# Mutating a minibinder against pyrophosphorylase

Target, pyrophosphorylase: MSRVLSTEQAKAAIGQVQSIINGGFTDQISALDAQGRVLSDPNVWDGPLAAQFRGSTWPETKAALDKAKEELEQLRGQLQKISQDIFSAGGGA

Starting binder: YMRDDLSDFLKNLLKKLKKMLKKFDKKIAEDMMEDQDDDADGALRRFRKKLKELKSRLRRLES

A model of the two together, with the target as the first chain:
Amino acid sequence: MSRVLSTEQAKAAIGQVQSIINGGFTDQISALDAQGRVLSDPNVWDGPLAAQFRGSTWPETKAALDKAKEELEQLRGQLQKISQDIFSAGGGA
Amino acid sequence: YMRDDLSDFLKNLLKKLKKMLKKFDKKIAEDMMEDQDDDADGALRRFRKKLKELKSRLRRLES
């Protein structure tokens, strides 16, 4: 978009990203991780399929979820910086 | 433009996560059927319930 992002548009974008992070995405990842840890215990689930789960299937999925969370946090930081730059350039006189 | 770039980034991220979680859930469901480990069945069902809740959360975030 050729539109220059206003301070209000930057605040809205930051709020949208924060809503994703704080709206339960992080909490749901943590809740899923707790259940993944249960399944990774050989006393709960063992065998070749269980070993595959705790050795690769779940750890790879968890890493992807953690990376997505990290990318959202980095985006939030970038949006906050853009908001401050716009405020400094356009807000005061 | 920031609004369109943010929307595309978020849509692509959520789409990738949904596809990955769908594939993962299918794998777990197939392993549950193949393994038929009654002792683990409750824990596997609880894990899949939380996985489905995460998938549902992602769908709401797309709106």

All structures and outcomes here were computed, and none was checked by experiment.

## 1. R46V and L51F

With R46V and L51F in the starting binder, predicted binding fell sharply. Binder L51 had packed against target L32, while R46 only grazed target Q35. The mutant could not be placed reliably on the target. A bulky ring may have crowded L32, but the two mutations were not separated.

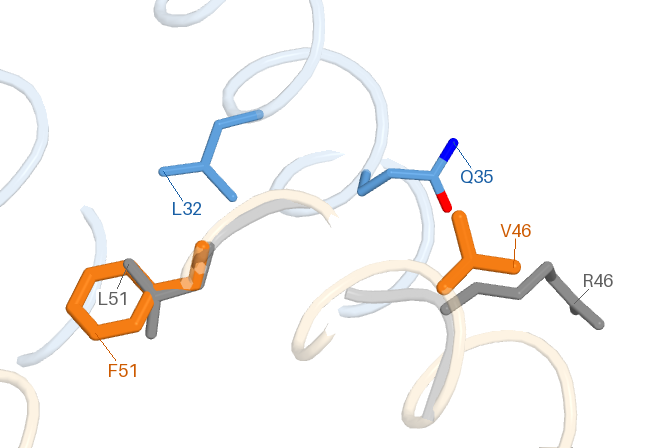
Binder L51F and R46V near target L32 and Q35, with old side chains gray, new ones orange and target residues blue. Dashes in these pictures mark polar contacts in a single prediction; a bond that most other predictions lack is treated as absent in the text.

## 2. L10R and R46A

In the presence of L10R and R46A, modelled binding was greatly diminished, and no trustworthy pose emerged. Binder L10 had rested on target I20, a nonpolar partner ill suited to a charge. That suggested a cause, although removing R46 could also have contributed.

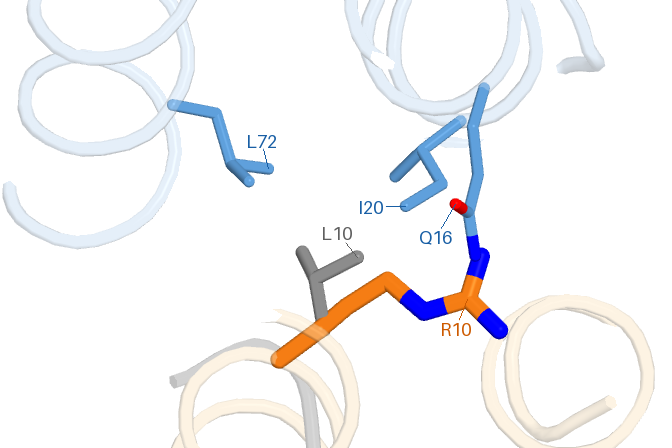
L10R beside target Q16, I20 and L72, with the mutant laid onto the parent's pose.

## 3. F47L

Swapping in F47L gave a far weaker predicted binder, with no dependable pose. The ring of binder F47 had nestled among target L32, Q35, G36, L39, F53 and W58. Leucine is also hydrophobic, but was probably too small to fill this pocket.

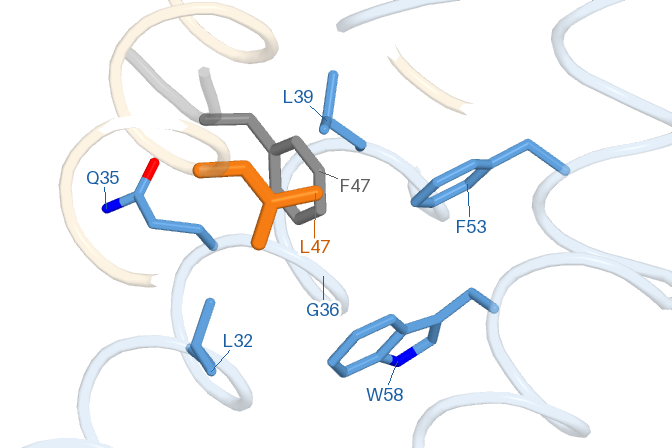
F47L among target L32, Q35, G36, L39, F53 and W58.

## 4. R3A and L21A

Under R3A and L21A, computed binding was much worse and the pose uncertain. Binder R3 had made no persistent contact, and L21 only brushed target T61 and L65. Such sparse contacts did not explain the loss, and the starting design remained the parent.

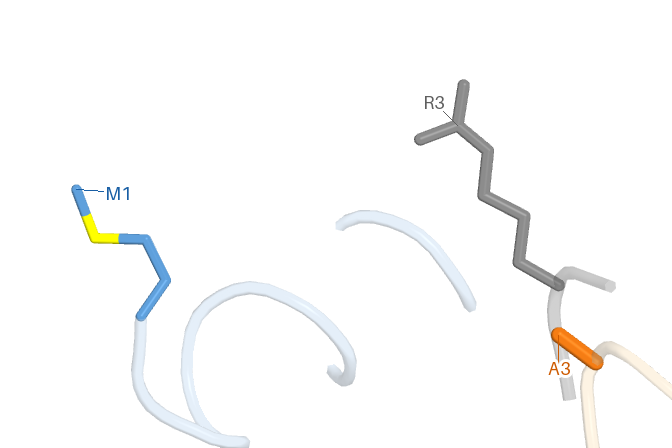
R3A near target M1.

## 5. D39K

Next to the parent, the D39K mutant was predicted to bind better. Binder D39 had skimmed target V44, and K39 lay just as lightly against target N43 and V44. Reversing the charge may have eased repulsion in the binder's aspartate-rich turn, though the contacts offered no clear reason. D39K was carried forward.

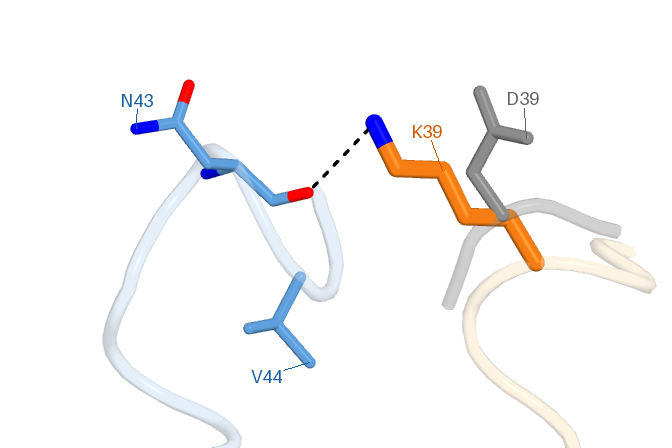
D39K beside target N43 and V44.

## 6. D31A

Adding D31A was expected to weaken binding greatly. Binder A31 still touched target L49 and also reached W45, while binder M20 gained target A64. However, binder K27 lost its hydrogen bond to target Q52, and binder D35 and D37 lost their packing on target L49 and W45, respectively. The aspartate may have helped hold these neighbours in position. The mutant was dropped.

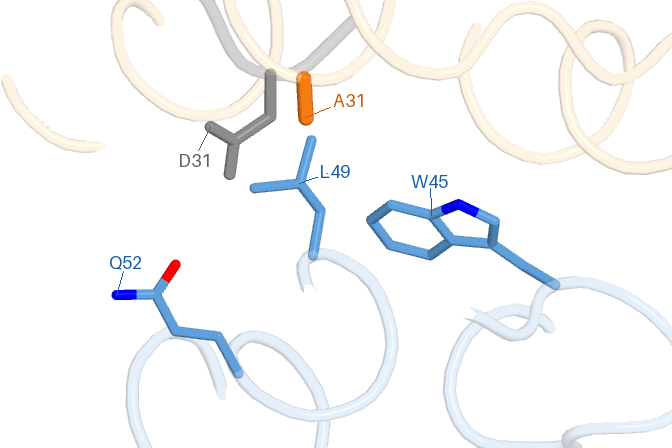
D31A with target W45, L49 and Q52.

## 7. F9Y, R46K and E53L

With F9Y, R46K and E53L in place, predicted binding stayed about level. Binder F9 had packed on target E71 and L75, whereas Y9 hydrogen-bonded to E71. Binder K46 settled against target Q35, and position 53 still only grazed target Q28. Trading packing for a polar bond may have been an even exchange, and extra packing by binder L10, L14 and L21 brought no net gain. The parent was kept.

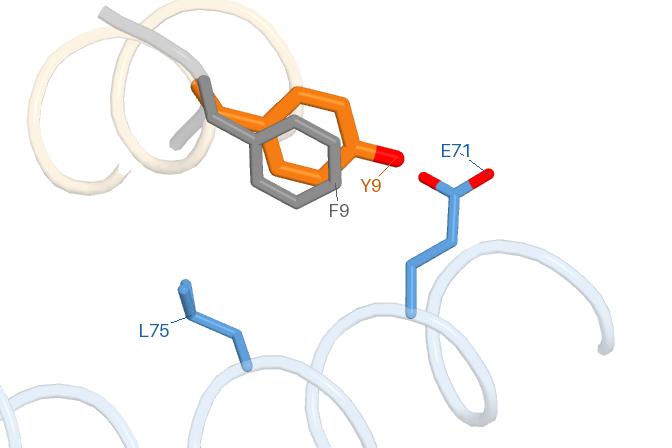
F9Y beside target E71 and L75.

## 8. R3M and L6V

In the presence of R3M and L6V, modelled binding was enhanced. In the parent, binder R3 hydrogen-bonded to the backbone of target S2, while M3 packed on target Q9 and A13. The shorter binder V6 kept target L79 and exchanged L75 for A13. Binder L10, M20 and L21 also gained packing on target V17, A64 and L65, respectively. The pair may have seated the binder's first helix more snugly, and both mutations were carried forward.

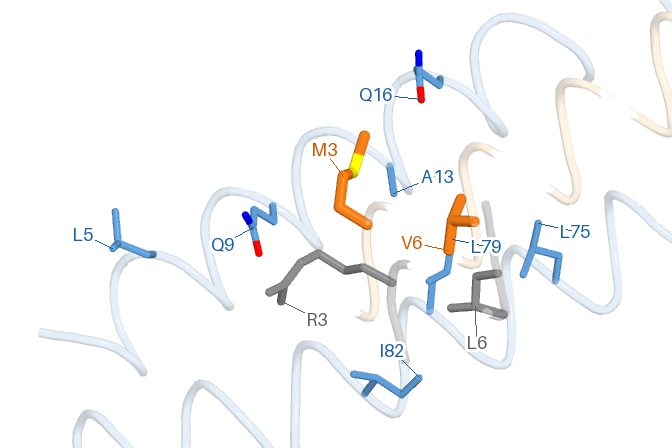
L6V and R3M among target L5, Q9, A13, Q16, L75, L79 and I82.

## 9. M3E, D35N and F47Y

Swapping in M3E, D35N and F47Y left a much weaker predicted binder. Binder E3 hydrogen-bonded to target Q9 but lost A13, and binder N35 kept the hydrogen bond to target W45 but lost L49. Binder Y47 touched the same residues as F47, perhaps at the cost of burying a hydroxyl. No mutation could be blamed alone, and all were discarded.

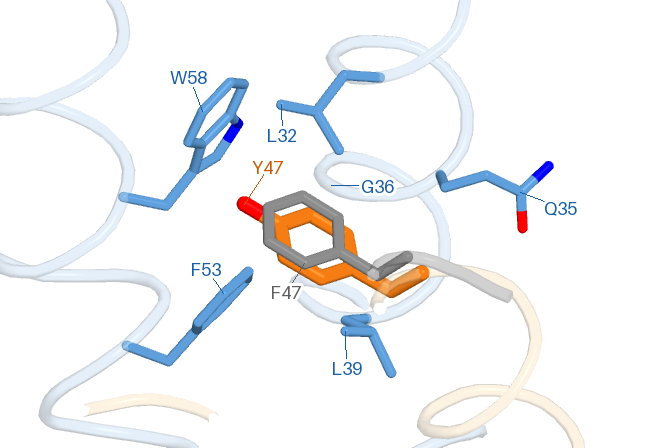
F47Y within target L32, Q35, G36, L39, F53 and W58.

## 10. F47M

Under F47M, computed binding was worse. Binder M47 retained most of the pocket but no longer reached target G36. Despite some new contacts elsewhere, binder L10 lost target V17, and binder L21 and L54 lost target L65. A flexible chain apparently filled the pocket less well than a flat ring, so F47 stayed.

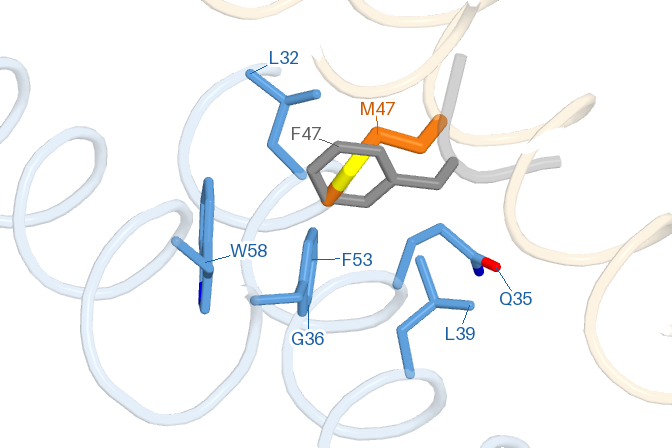
F47M surrounded by target L32, Q35, G36, L39, F53 and W58.

## 11. L61F

Next to the parent, the L61F mutant was predicted to bind about equally well. Binder L61 had packed on target S19 and I20, and F61 kept I20 while trading S19 for F25. This site near the helix end seemed to accommodate either hydrophobic side chain. The parent was unchanged.

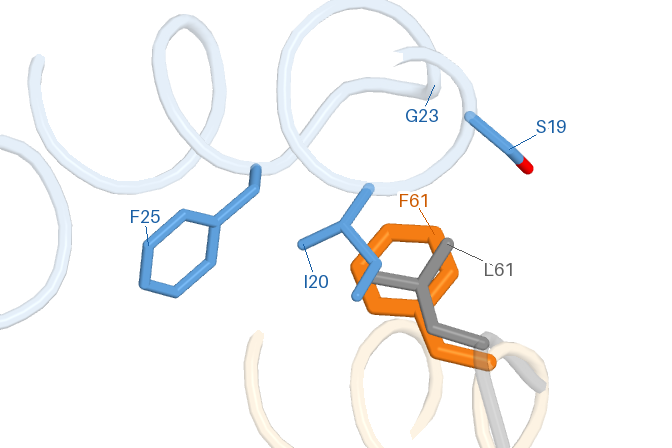
L61F near target S19, I20, G23 and F25.

## 12. K16R

Adding K16R made little difference to expected binding. Binder K16 had no lasting contact, whereas R16 formed a salt bridge with target E71. Exposed ion pairs compete with water, which may explain the lack of benefit. The mutation was not retained.

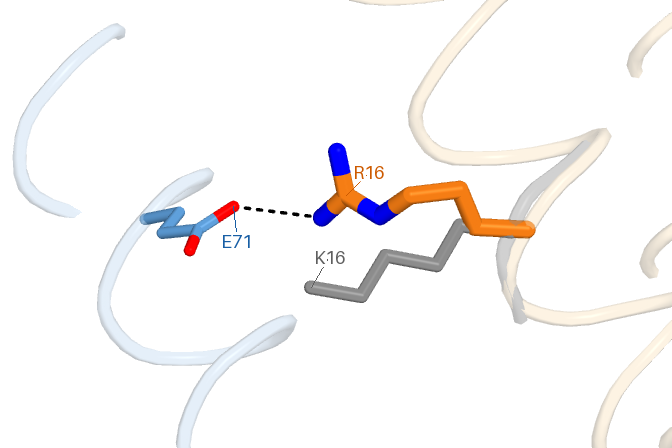
K16R beside target E71.

## 13. L21M and L44F

With L21M and L44F in place, predicted binding fell. Binder position 21 still packed on target L65, and position 44 on target L39 and W45. The unchanged partners left the decline unexplained, though either new shape might have fitted less well. Both leucines stayed.

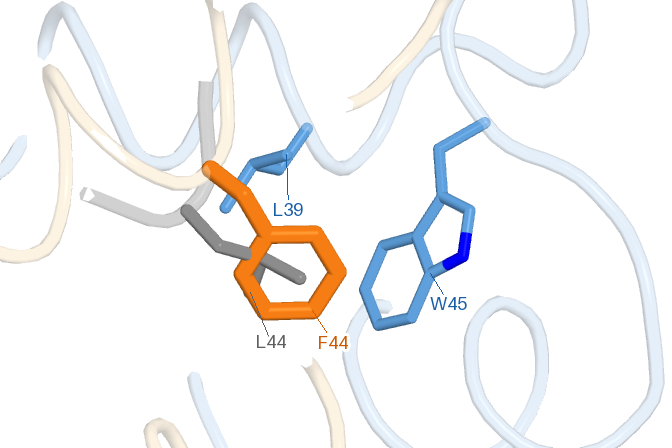
L44F against target L39 and W45.

## 14. L44P and L58A

In the presence of L44P and L58A, modelled binding was severely diminished. Binder P44 kept target L39 but lost W45, as did nearby binder A40 lose its hold on W45. Binder A58 hardly reached target F25, which L58 had packed against. Both mutations removed hydrophobic bulk, and proline may also have distorted the second helix. Neither was kept.

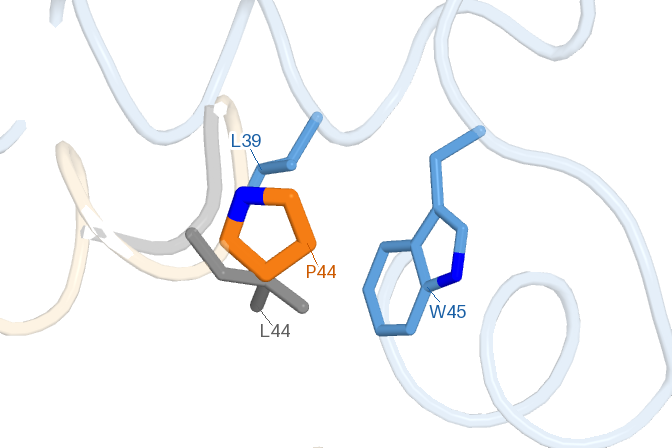
L44P next to target L39 and W45.

## 15. M3R and D35M

Swapping in M3R and D35M produced a far weaker predicted binder. Binder R3 packed on target L5 instead of Q9 and A13. Binder M35 touched target W45 but could not preserve the aspartate's hydrogen bond, and it lost L49. Either change could have been costly, and the parent stood.

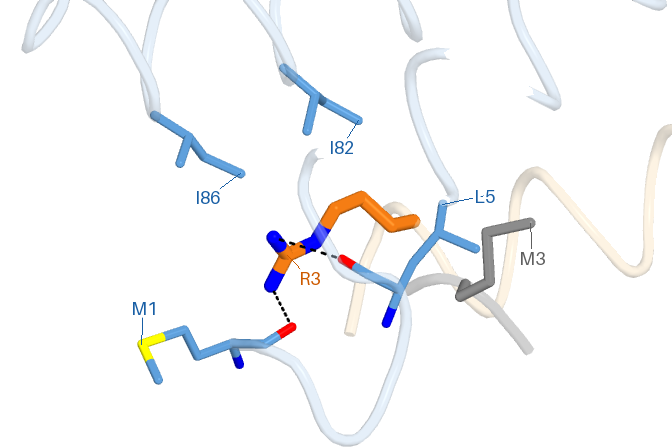
M3R with target M1, L5, I82 and I86, with the parent laid onto the new pose.

## 16. L17F

Under L17F, computed binding was far worse. Binder L17 had packed on target F25 and A68, and F17 kept these while adding L65. The ring was probably too large for this central site, so touching more residues did not mean fitting better. L17 was retained.

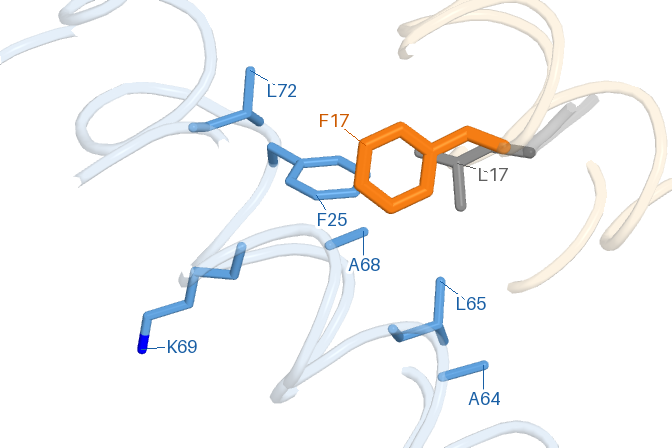
L17F among target F25, A64, L65, A68, K69 and L72.

## 17. D38E, K39I and L54R

Next to the parent, the mutant with D38E, K39I and L54R was predicted to bind much worse, and its pose was unresolved. Binder D38 and K39 had made little or no contact, but L54 had packed on target F25, Q28 and L65. A charge in that largely nonpolar site was a likely cause, although the favorable K39 was also lost. The mutant was set aside.

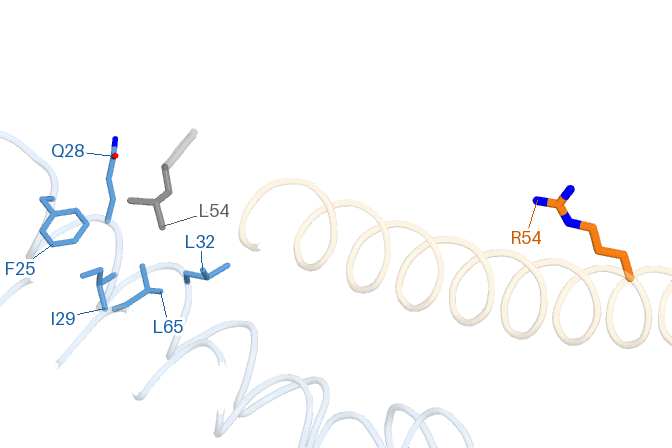
L54R among target F25, Q28, I29, L32 and L65, with the mutant laid onto the parent's pose.

## 18. D8R, R57I and S63Q

Adding D8R, R57I and S63Q was expected to tighten binding. Binder R57 had hydrogen-bonded to the backbone of target G23, while I57 packed on target G24 and Q28. Q28 also gained hydrogen bonds with binder E53 and the backbone of binder K50, though binder M20 lost target T61. Binder positions 8 and 63 made no persistent contact before or after. Isoleucine may have let the second helix sit closer, but its effect was not isolated. All three mutations were kept.

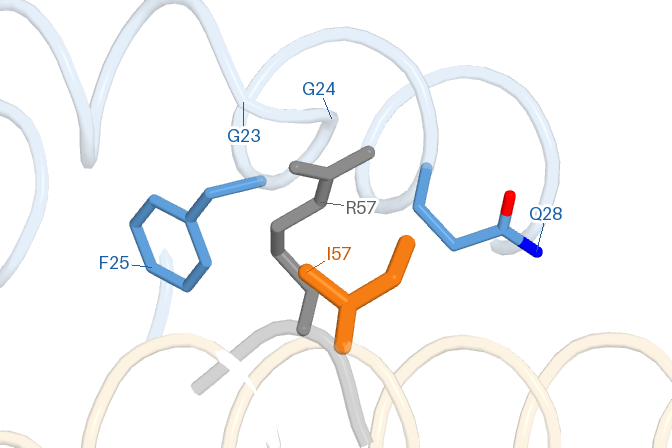
R57I beside target G23, G24, F25 and Q28.

## The best design

Final binder: YMMDDVSRFLKNLLKKLKKMLKKFDKKIAEDMMEDQDDKADGALRRFRKKLKELKSILRRLEQ

This design carried R3M, L6V, D8R, D39K, R57I and S63Q. Its interface was modelled with confidence, and its predicted binding was far better than that of the start.

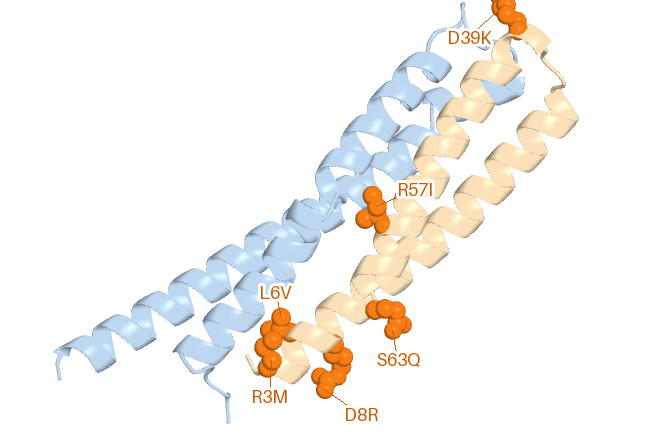
The final complex, with the target pale blue, the binder pale orange and side chains that differ from the start as orange spheres.

## What the target wants

The predictions favored two helices with a closely fitted hydrophobic face. Binder position 47, in the pocket lined by target L32, L39, F53 and W58, did best with phenylalanine. Position 17, against target F25 and A68, preferred leucine to phenylalanine. Binder L10, L21, L44, L51, L54 and L58 also seemed worth preserving, although they were only changed in combination.

Near target W45 and L49, the predictions favored aspartate at binder position 31 and, less certainly, 35, with lysine at 39. Gains also came with mutants that placed nonpolar M3 and V6 near target A13, and I57 near target G24 and Q28. Binder positions 16 and 61 tolerated conservative changes without benefit.

The predictions argued against charges on the hydrophobic face, proline within a helix, and enlarging or shrinking well-fitted central side chains. New hydrogen bonds or salt bridges to target E71 brought no predicted gain.